# Designing a nanobody against a NitT/TauT ATP-binding protein

The target was the ATP-binding protein of a bacterial NitT/TauT family transport system. Its site combined helices, loops and a short stretch of strand into a largely nonpolar surface with several charged side chains.

Target sequence: MTSSEPIISLKQVSKSFGKAGAASSYVAVDGLDLQIGQGQMLALLGKTGCGKSTIFNMIAGLTEPTSGIVTVDGRNPFREFDSFRGRIAIVFQNDRLLPWRTAIQNVELGLEMLDIPAEKRRATAMQWLTTLGLRGHENDYPHALSGGMRQRVSIARAFATDANILLCDEPFSALDEMTGRALRAEFARLVKQNGKTAVFITHSINEALEIGDRIVVLKRPANIAVDLPLTAATTDVEKEKIRGQIQGVLAA

Starting nanobody: QVQLVESGGGLVQAGGSLRLSCAASGRTKSIPAQGWFRQAPGKEREFVAAIIWRFFFLYYADSVKGRFTISRDNAKNTVYLQMNSLKPEDTAVYYCAARRDVTNLKDPDLIDYWGQGTQVTVSS

Computed backbone of the complex, before any changes:
Amino acid sequence: MTSSEPIISLKQVSKSFGKAGAASSYVAVDGLDLQIGQGQMLALLGKTGCGKSTIFNMIAGLTEPTSGIVTVDGRNPFREFDSFRGRIAIVFQNDRLLPWRTAIQNVELGLEMLDIPAEKRRATAMQWLTTLGLRGHENDYPHALSGGMRQRVSIARAFATDANILLCDEPFSALDEMTGRALRAEFARLVKQNGKTAVFITHSINEALEIGDRIVVLKRPANIAVDLPLTAATTDVEKEKIRGQIQGVLAA
Amino acid sequence: QVQLVESGGGLVQAGGSLRLSCAASGRTKSIPAQGWFRQAPGKEREFVAAIIWRFFFLYYADSVKGRFTISRDNAKNTVYLQMNSLKPEDTAVYYCAARRDVTNLKDPDLIDYWGQGTQVTVSS
């Protein structure tokens, strides 16, 4: 595998919903080309209904494109769905913790699905809870945790399987600004430290500028209106220029 | 093809519990989402709960949150609906559902496979 090969590739991808030939059918994605490199943290921006979730689900292997080719790690994620055990982890806006499981038991969930022995999966889950600042809360049920703590458990669950690819759907949007900012910074650091490829869906320009290596802005039906890199060399002045460009595209 | 067979329905007093089962057979490996709908007499079929089983993501209708729990036994290809604190308004035929697509899980018109239904009756 070369560093120049994309780990996620959508080539001329379209997705339509509704019955074939029905007047009620609609196009969610129209001829999209999107390539994501290994180790990239892509921030995917757009207004509600622009097709972000459809692209997310196609990459996750949860829906098949109507036409075009989706490849993840050299494989068709929908048709080879079972071969992706442990390769993709998902973080949703709502923590989606199982309410009858403790924090550590929720983190263990993906490892159980991978048939990891109980002793090893508990140790791994404890390590990730500790990393995310939840030491001492491992036996708490979700109702005893704050929203920020529940989202930290959800993130620990995603990292515990050691998946190469993280798909995140507005994972911080339900948190207050201060809690969300702290968690975004910590999440971005963990993604980079663990060499993960991440697709981070957001409607927030600020979040995208804070954590992304690359910003892609979608317009309806999902197609690229902006595709810009962010590097360590990108200055605050350059980020403000990029913000203005994105604001202009989203306002149009 | 996918076949869905429900069991576990019946008559129960208000405040009681029932557990529904839905066994799936056939070409189940390409089915990322399974769930439950219900239809009361004279009403449209409505969403109750769903699971994206590969990731254990759970969805519930507002009317059942906190009372119903959906789960899955992967070895048996079986989805369960644990229904606690049952109310007379929960009386309906409960249908197991499966989709090949997780988009619009709550829309009955987009469900790919249905079970035959099992009656749940909650007496006051």

Residues are numbered sequentially along each chain, without an antibody numbering scheme. All structures and binding effects described here were computed, and none was measured.

The nanobody's CDR2 initially covered target L62, F81, I90, F92, R96, L109 and M113, while CDR3 lay near target L62 and T63. Each design added nanobody substitutions to the reference, meaning the best design so far, and was compared with it.

## The CDR2 core and neighboring CDR3

The first design was F55R/F57V. Nanobody F55 had rested against target L62 and I90, and F57 against target I90, F92 and R96. The pair was predicted to destabilize the complex, and no reliable pose emerged. A charge among aliphatic side chains was a plausible cause, though the smaller valine may have contributed.

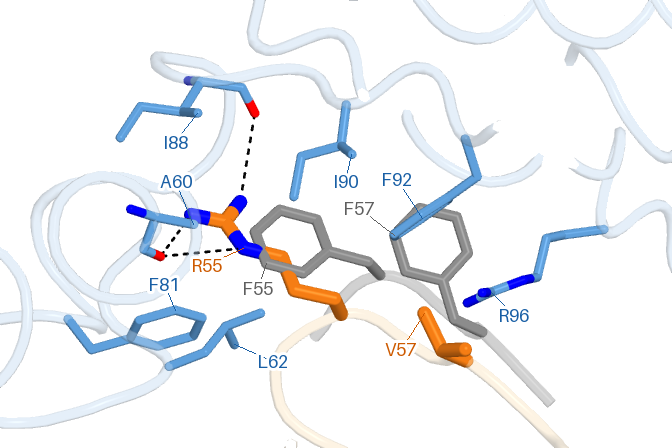
F55R/F57V near target L62, I90 and F92, with old side chains in gray, new ones in orange and target residues in blue. The close-ups each come from a single predicted structure, whose polar contacts are dashed; the text counts only contacts that most of the models share.

In F55P/R100Y/D101E, the same phenylalanine changed along with R100, which grazed target L62 and F78, and D101, which formed a salt bridge with target K15 and a hydrogen bond to T63. This design was far inferior by the score and could not be placed confidently. Proline may have distorted CDR2, but its effect was not isolated.

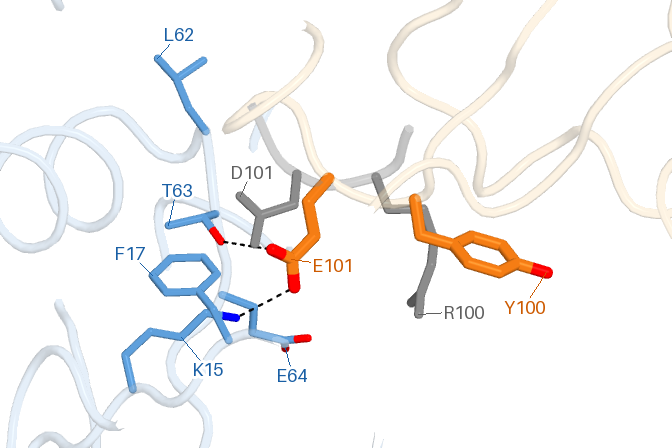
D101E and R100Y beside target K15, L62 and T63.

F56L/V102T replaced a ring lying against target L109 and M113, and a valine that touched target N57 and L62 and shared a backbone hydrogen bond with L62. The predicted complex was less stable. With its pose uncertain, contacts offered no explanation.

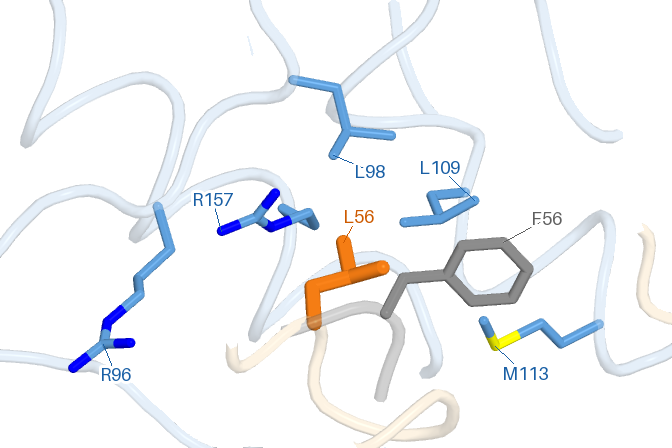
F56L among target L98, L109 and M113.

F55L/F56L/F57L exchanged all three rings, which together covered target L62, I90, F92, R96, L109 and M113. It was predicted to stabilize the complex greatly and became the reference.

The pose shifted. Nanobody L55 met target L62, I88 and I90; L56 reached target R85, G110, M113, L114 and T161; and L57 lay against target F92. Nanobody I51 and W53 gained contacts with target M113 and R85, respectively, while some packing on target W100 and F17 disappeared. Leucines probably allowed a closer fit while keeping the loop hydrophobic. F56L had also appeared in the preceding design, so its value may have depended on the accompanying substitutions.

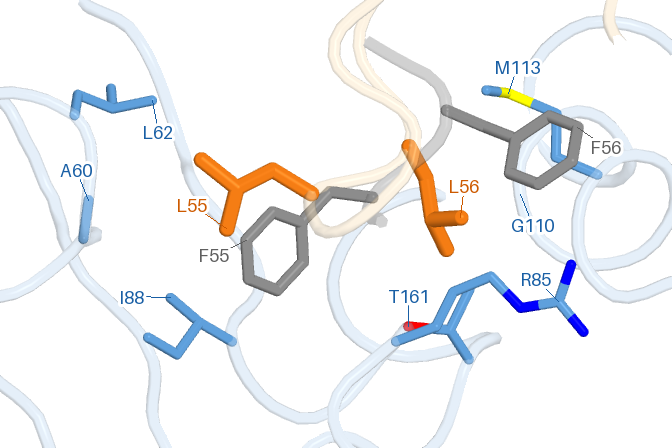
F55L and F56L near target L62, I88 and M113, with the old binder superimposed on the new pose.

## CDR2 side chains and the edge at target T63

I51L/L55R/Y59F altered the isoleucine against target M113, the leucine against target L62, I88 and I90, and a tyrosine hydrogen-bonded to target R96. By the score it was far inferior, with no dependable pose. Arginine again faced a nonpolar patch, a likely penalty, although removing the tyrosine hydroxyl could also have mattered.

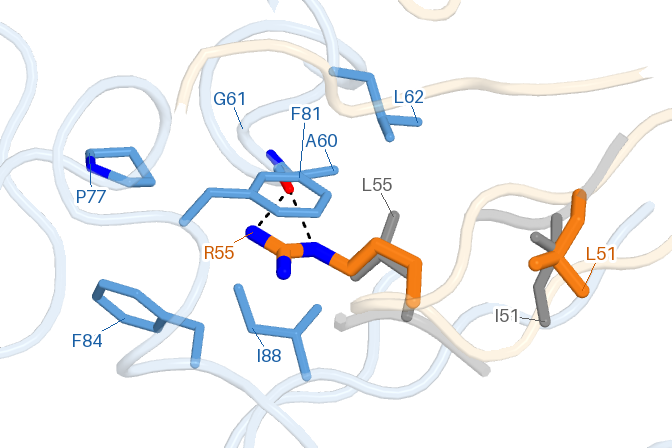
L55R and I51L near target L62, F81 and I88.

L55N/D101N put amides in place of that leucine and the aspartate hydrogen-bonded to target T63. A large destabilization was predicted, and the binding mode was unresolved. Asparagine is close to leucine in size, suggesting that polarity was a problem at nanobody position 55 even without charge.

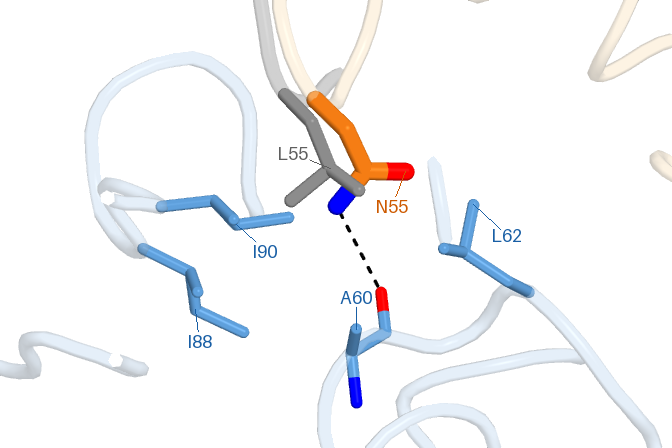
L55N beside target A60, L62, I88 and I90.

I51M/I52F/D101H changed residues touching target M113, L62 and T63, respectively. The design scored far below the reference. Nanobody M51 still met M113, but F52 only brushed it and H101 merely grazed target E64. The backbone bond between nanobody V102 and target L62 also vanished, suggesting that the larger side chains had loosened the hold on this target loop.

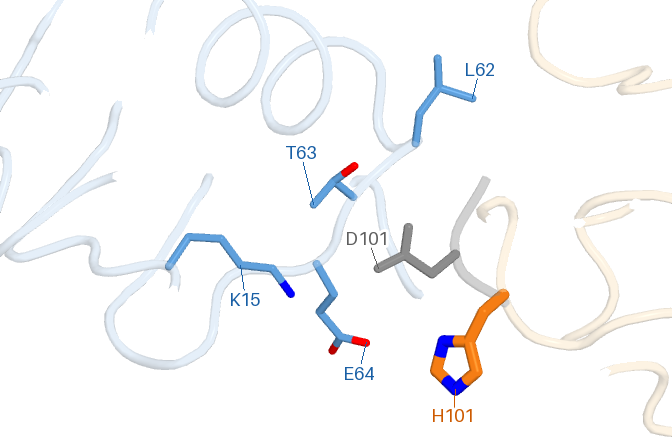
D101H near target K15, T63 and E64.

Next came L55V/Y59W/V102M, at the leucine on target L62, I88 and I90, the tyrosine bonded to target R96, and the valine paired with target L62. The combination was predicted to destabilize the complex. Nanobody M102 preserved the backbone bond, but V55 no longer reached L62, and W59 touched R96 without hydrogen bonding. Either loss could have contributed.

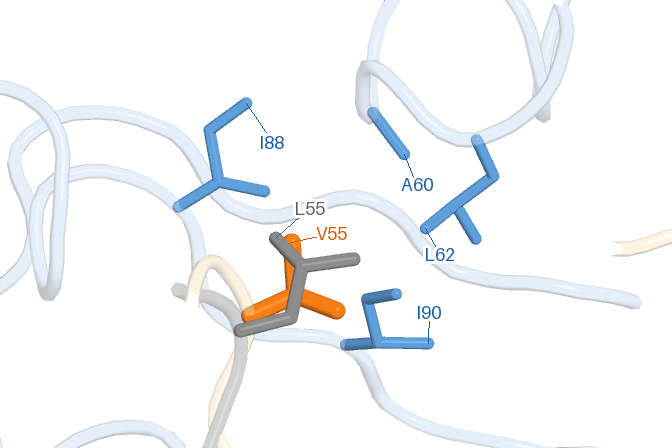
L55V with target A60, L62, I88 and I90.

## The flank at target F81 and R85

W53G/V102L/T103L removed the ring resting on target R85 and enlarged two CDR3 residues, one paired with target L62 and the other just touching T63. It was inferior by the score. Nanobody L102 kept the backbone bond and L103 packed against target F17 and T63, but G53 made only glancing contacts and L56 lost target R85. Reduced packing around that arginine may have outweighed the CDR3 gains.

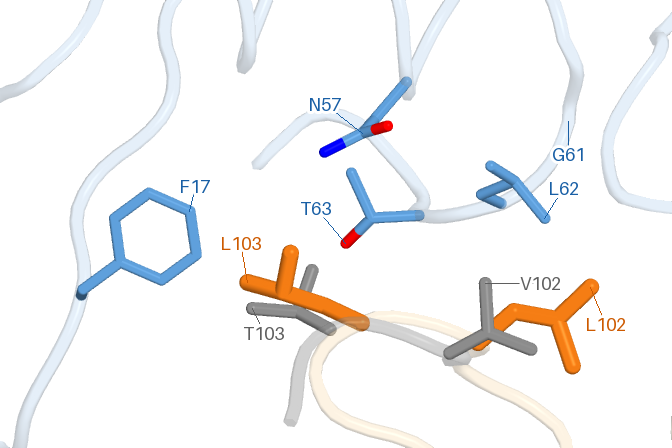
T103L and V102L near target F17, L62 and T63.

W53Y/V102L again changed the residues against target R85 and L62. Predicted stability was essentially unchanged, so the reference was retained. Nanobody Y53 both packed against R85 and hydrogen-bonded to it, while L102 behaved like valine. Either aromatic ring appeared adequate at position 53, and the added bond brought no evident net gain.

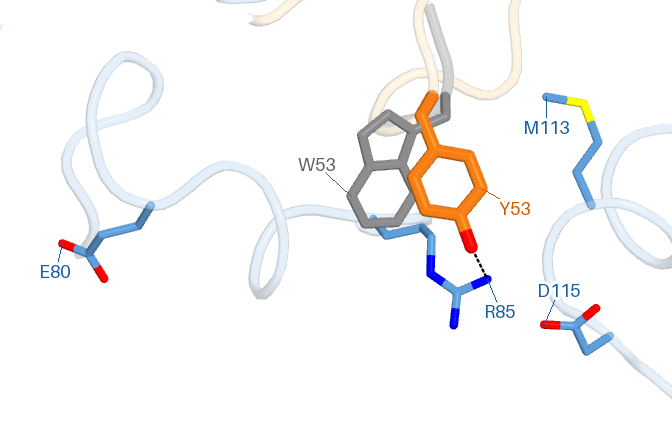
W53Y beside target E80, R85 and M113.

R54M/V102L combined the same CDR3 substitution with replacement of an arginine that hydrogen-bonded to the backbones of target P77 and G86. Superior by the score, it became the reference. Nanobody M54 kept the backbone bond to G86 and packed against target F81. Nanobody P32 also met F81, and L55 reached target A60. Methionine's flexible, nonpolar chain plausibly suited the aromatic surface, although neither substitution was tested alone.

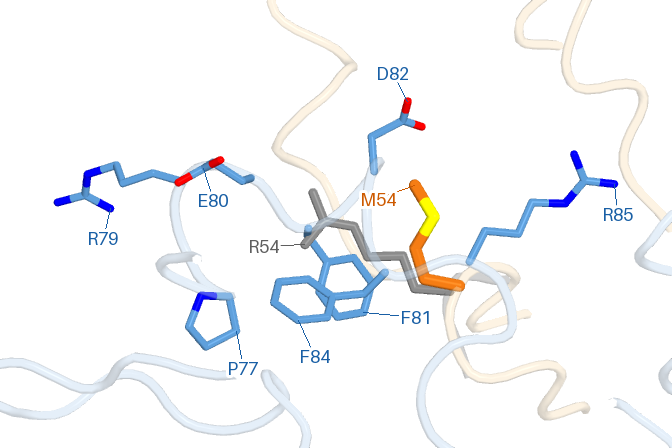
R54M near target P77, F81 and R85.

## Around target F92 and M113

L57F/L58I changed the leucine on target F92 and its neighbor on target L109 and M113. The modelled complex was strongly destabilized. Nanobody F57 still touched F92, but I58 only skimmed target L98. The backbone bond from nanobody M54 to target G86 and the salt bridge from D101 to target K15 were both lost. Extra bulk or branching near the backbone may have displaced CDR2.

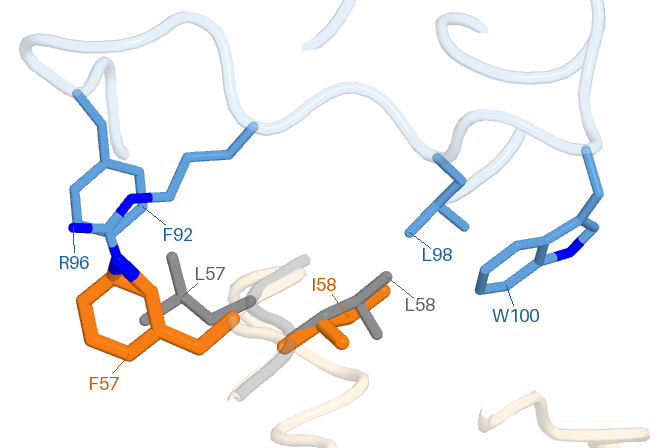
L57F/L58I near target F92, R96 and L98, with the old binder overlaid on the new pose.

L56Y/L102W introduced rings at the leucine nestled among target G110, M113, L114 and T161 and the one paired with target L62. This design was far inferior by the score. The pose moved, leaving nanobody Y56 with only light contacts and W102 against target A60, G61 and F81. The backbone bonds to target L62 and G86 both disappeared, suggesting that the earlier pose could not accommodate the added bulk.

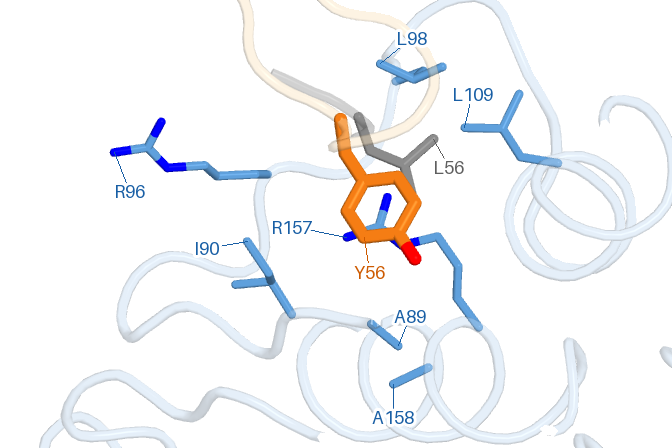
L56Y near target R96, L98 and L109, with the old binder superimposed on the new pose.

L56N/Y59K replaced that same CDR2 leucine and the tyrosine bonded to target R96. It was predicted to destabilize the complex severely, and no trustworthy pose was found. Burying an amide among nonpolar groups and placing lysine near arginine were both plausible costs.

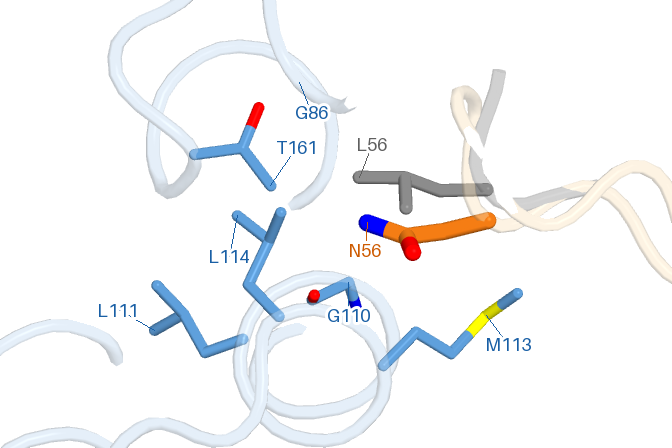
L56N near target G110, M113 and L114, with the variant laid onto the earlier design's pose.

## CDR1 and CDR3 near target F81 and L62

P32K/L102G changed the proline against target F81 and the leucine that packed on target L62 and bonded to its backbone. The pair was predicted to stabilize the complex and was carried forward. Nanobody K32 packed along target F78 and F81 and hydrogen-bonded to the F78 backbone, while G102 retained the bond to L62. Nanobody Y60 gained target L98 and T103 gained target N57, although the hydrogen bond to target R96 and salt bridge to K15 were lost. Lysine's reach or glycine's flexibility could have explained the improvement.

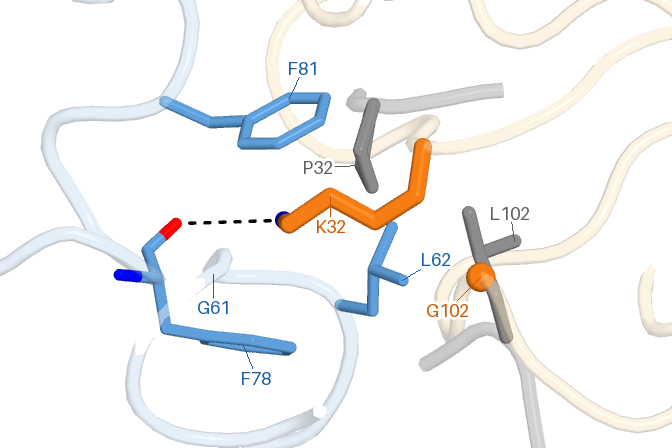
P32K/L102G beside target L62, F78 and F81.

## The resulting interface

The best design overall carried P32K/R54M/F55L/F56L/F57L/V102G. It was far superior to the starting nanobody by the score, and its interface was predicted with confidence.

Final nanobody: QVQLVESGGGLVQAGGSLRLSCAASGRTKSIKAQGWFRQAPGKEREFVAAIIWMLLLLYYADSVKGRFTISRDNAKNTVYLQMNSLKPEDTAVYYCAARRDGTNLKDPDLIDYWGQGTQVTVSS

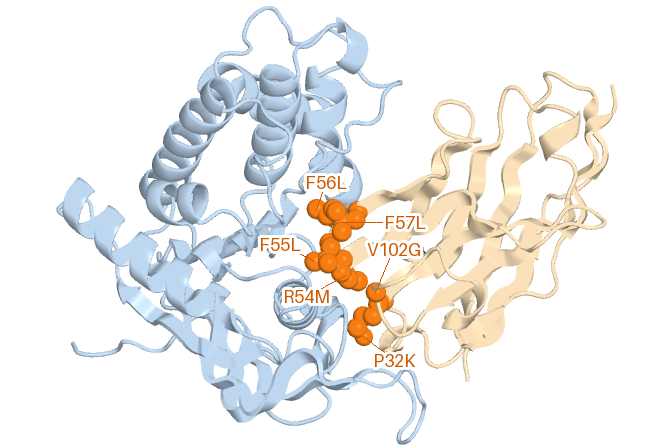
The whole final complex, with the target in pale blue, the nanobody in pale orange and side chains differing from the start as orange spheres.

## What the target favored

The predictions favored a hydrophobic CDR2 with leucines at nanobody positions 55 to 58. Position 55 covered target L62, F81 and I88; 56 fitted among G110, M113, L114 and T161; 57 met F92; and 58 met L109 and M113. Around this core, they favored an aromatic residue at 53 against target R85, methionine at 54 against target F81, and lysine at 32 reaching target F78. The leading designs also kept nanobody I51, I52, Y59 and D101.

Backbone hydrogen bonds from nanobody 54 to target G86 and from 102 to target L62 marked the favored pose. The latter survived with valine, methionine, leucine or glycine, whereas the salt bridge to target K15 appeared dispensable.

The predictions argued against polar residues at nanobody 55 or 56, proline or valine at 55, and restoring rings to the leucine core or placing tryptophan at 102. Because every design combined substitutions, these preferences remained inferences about individual positions.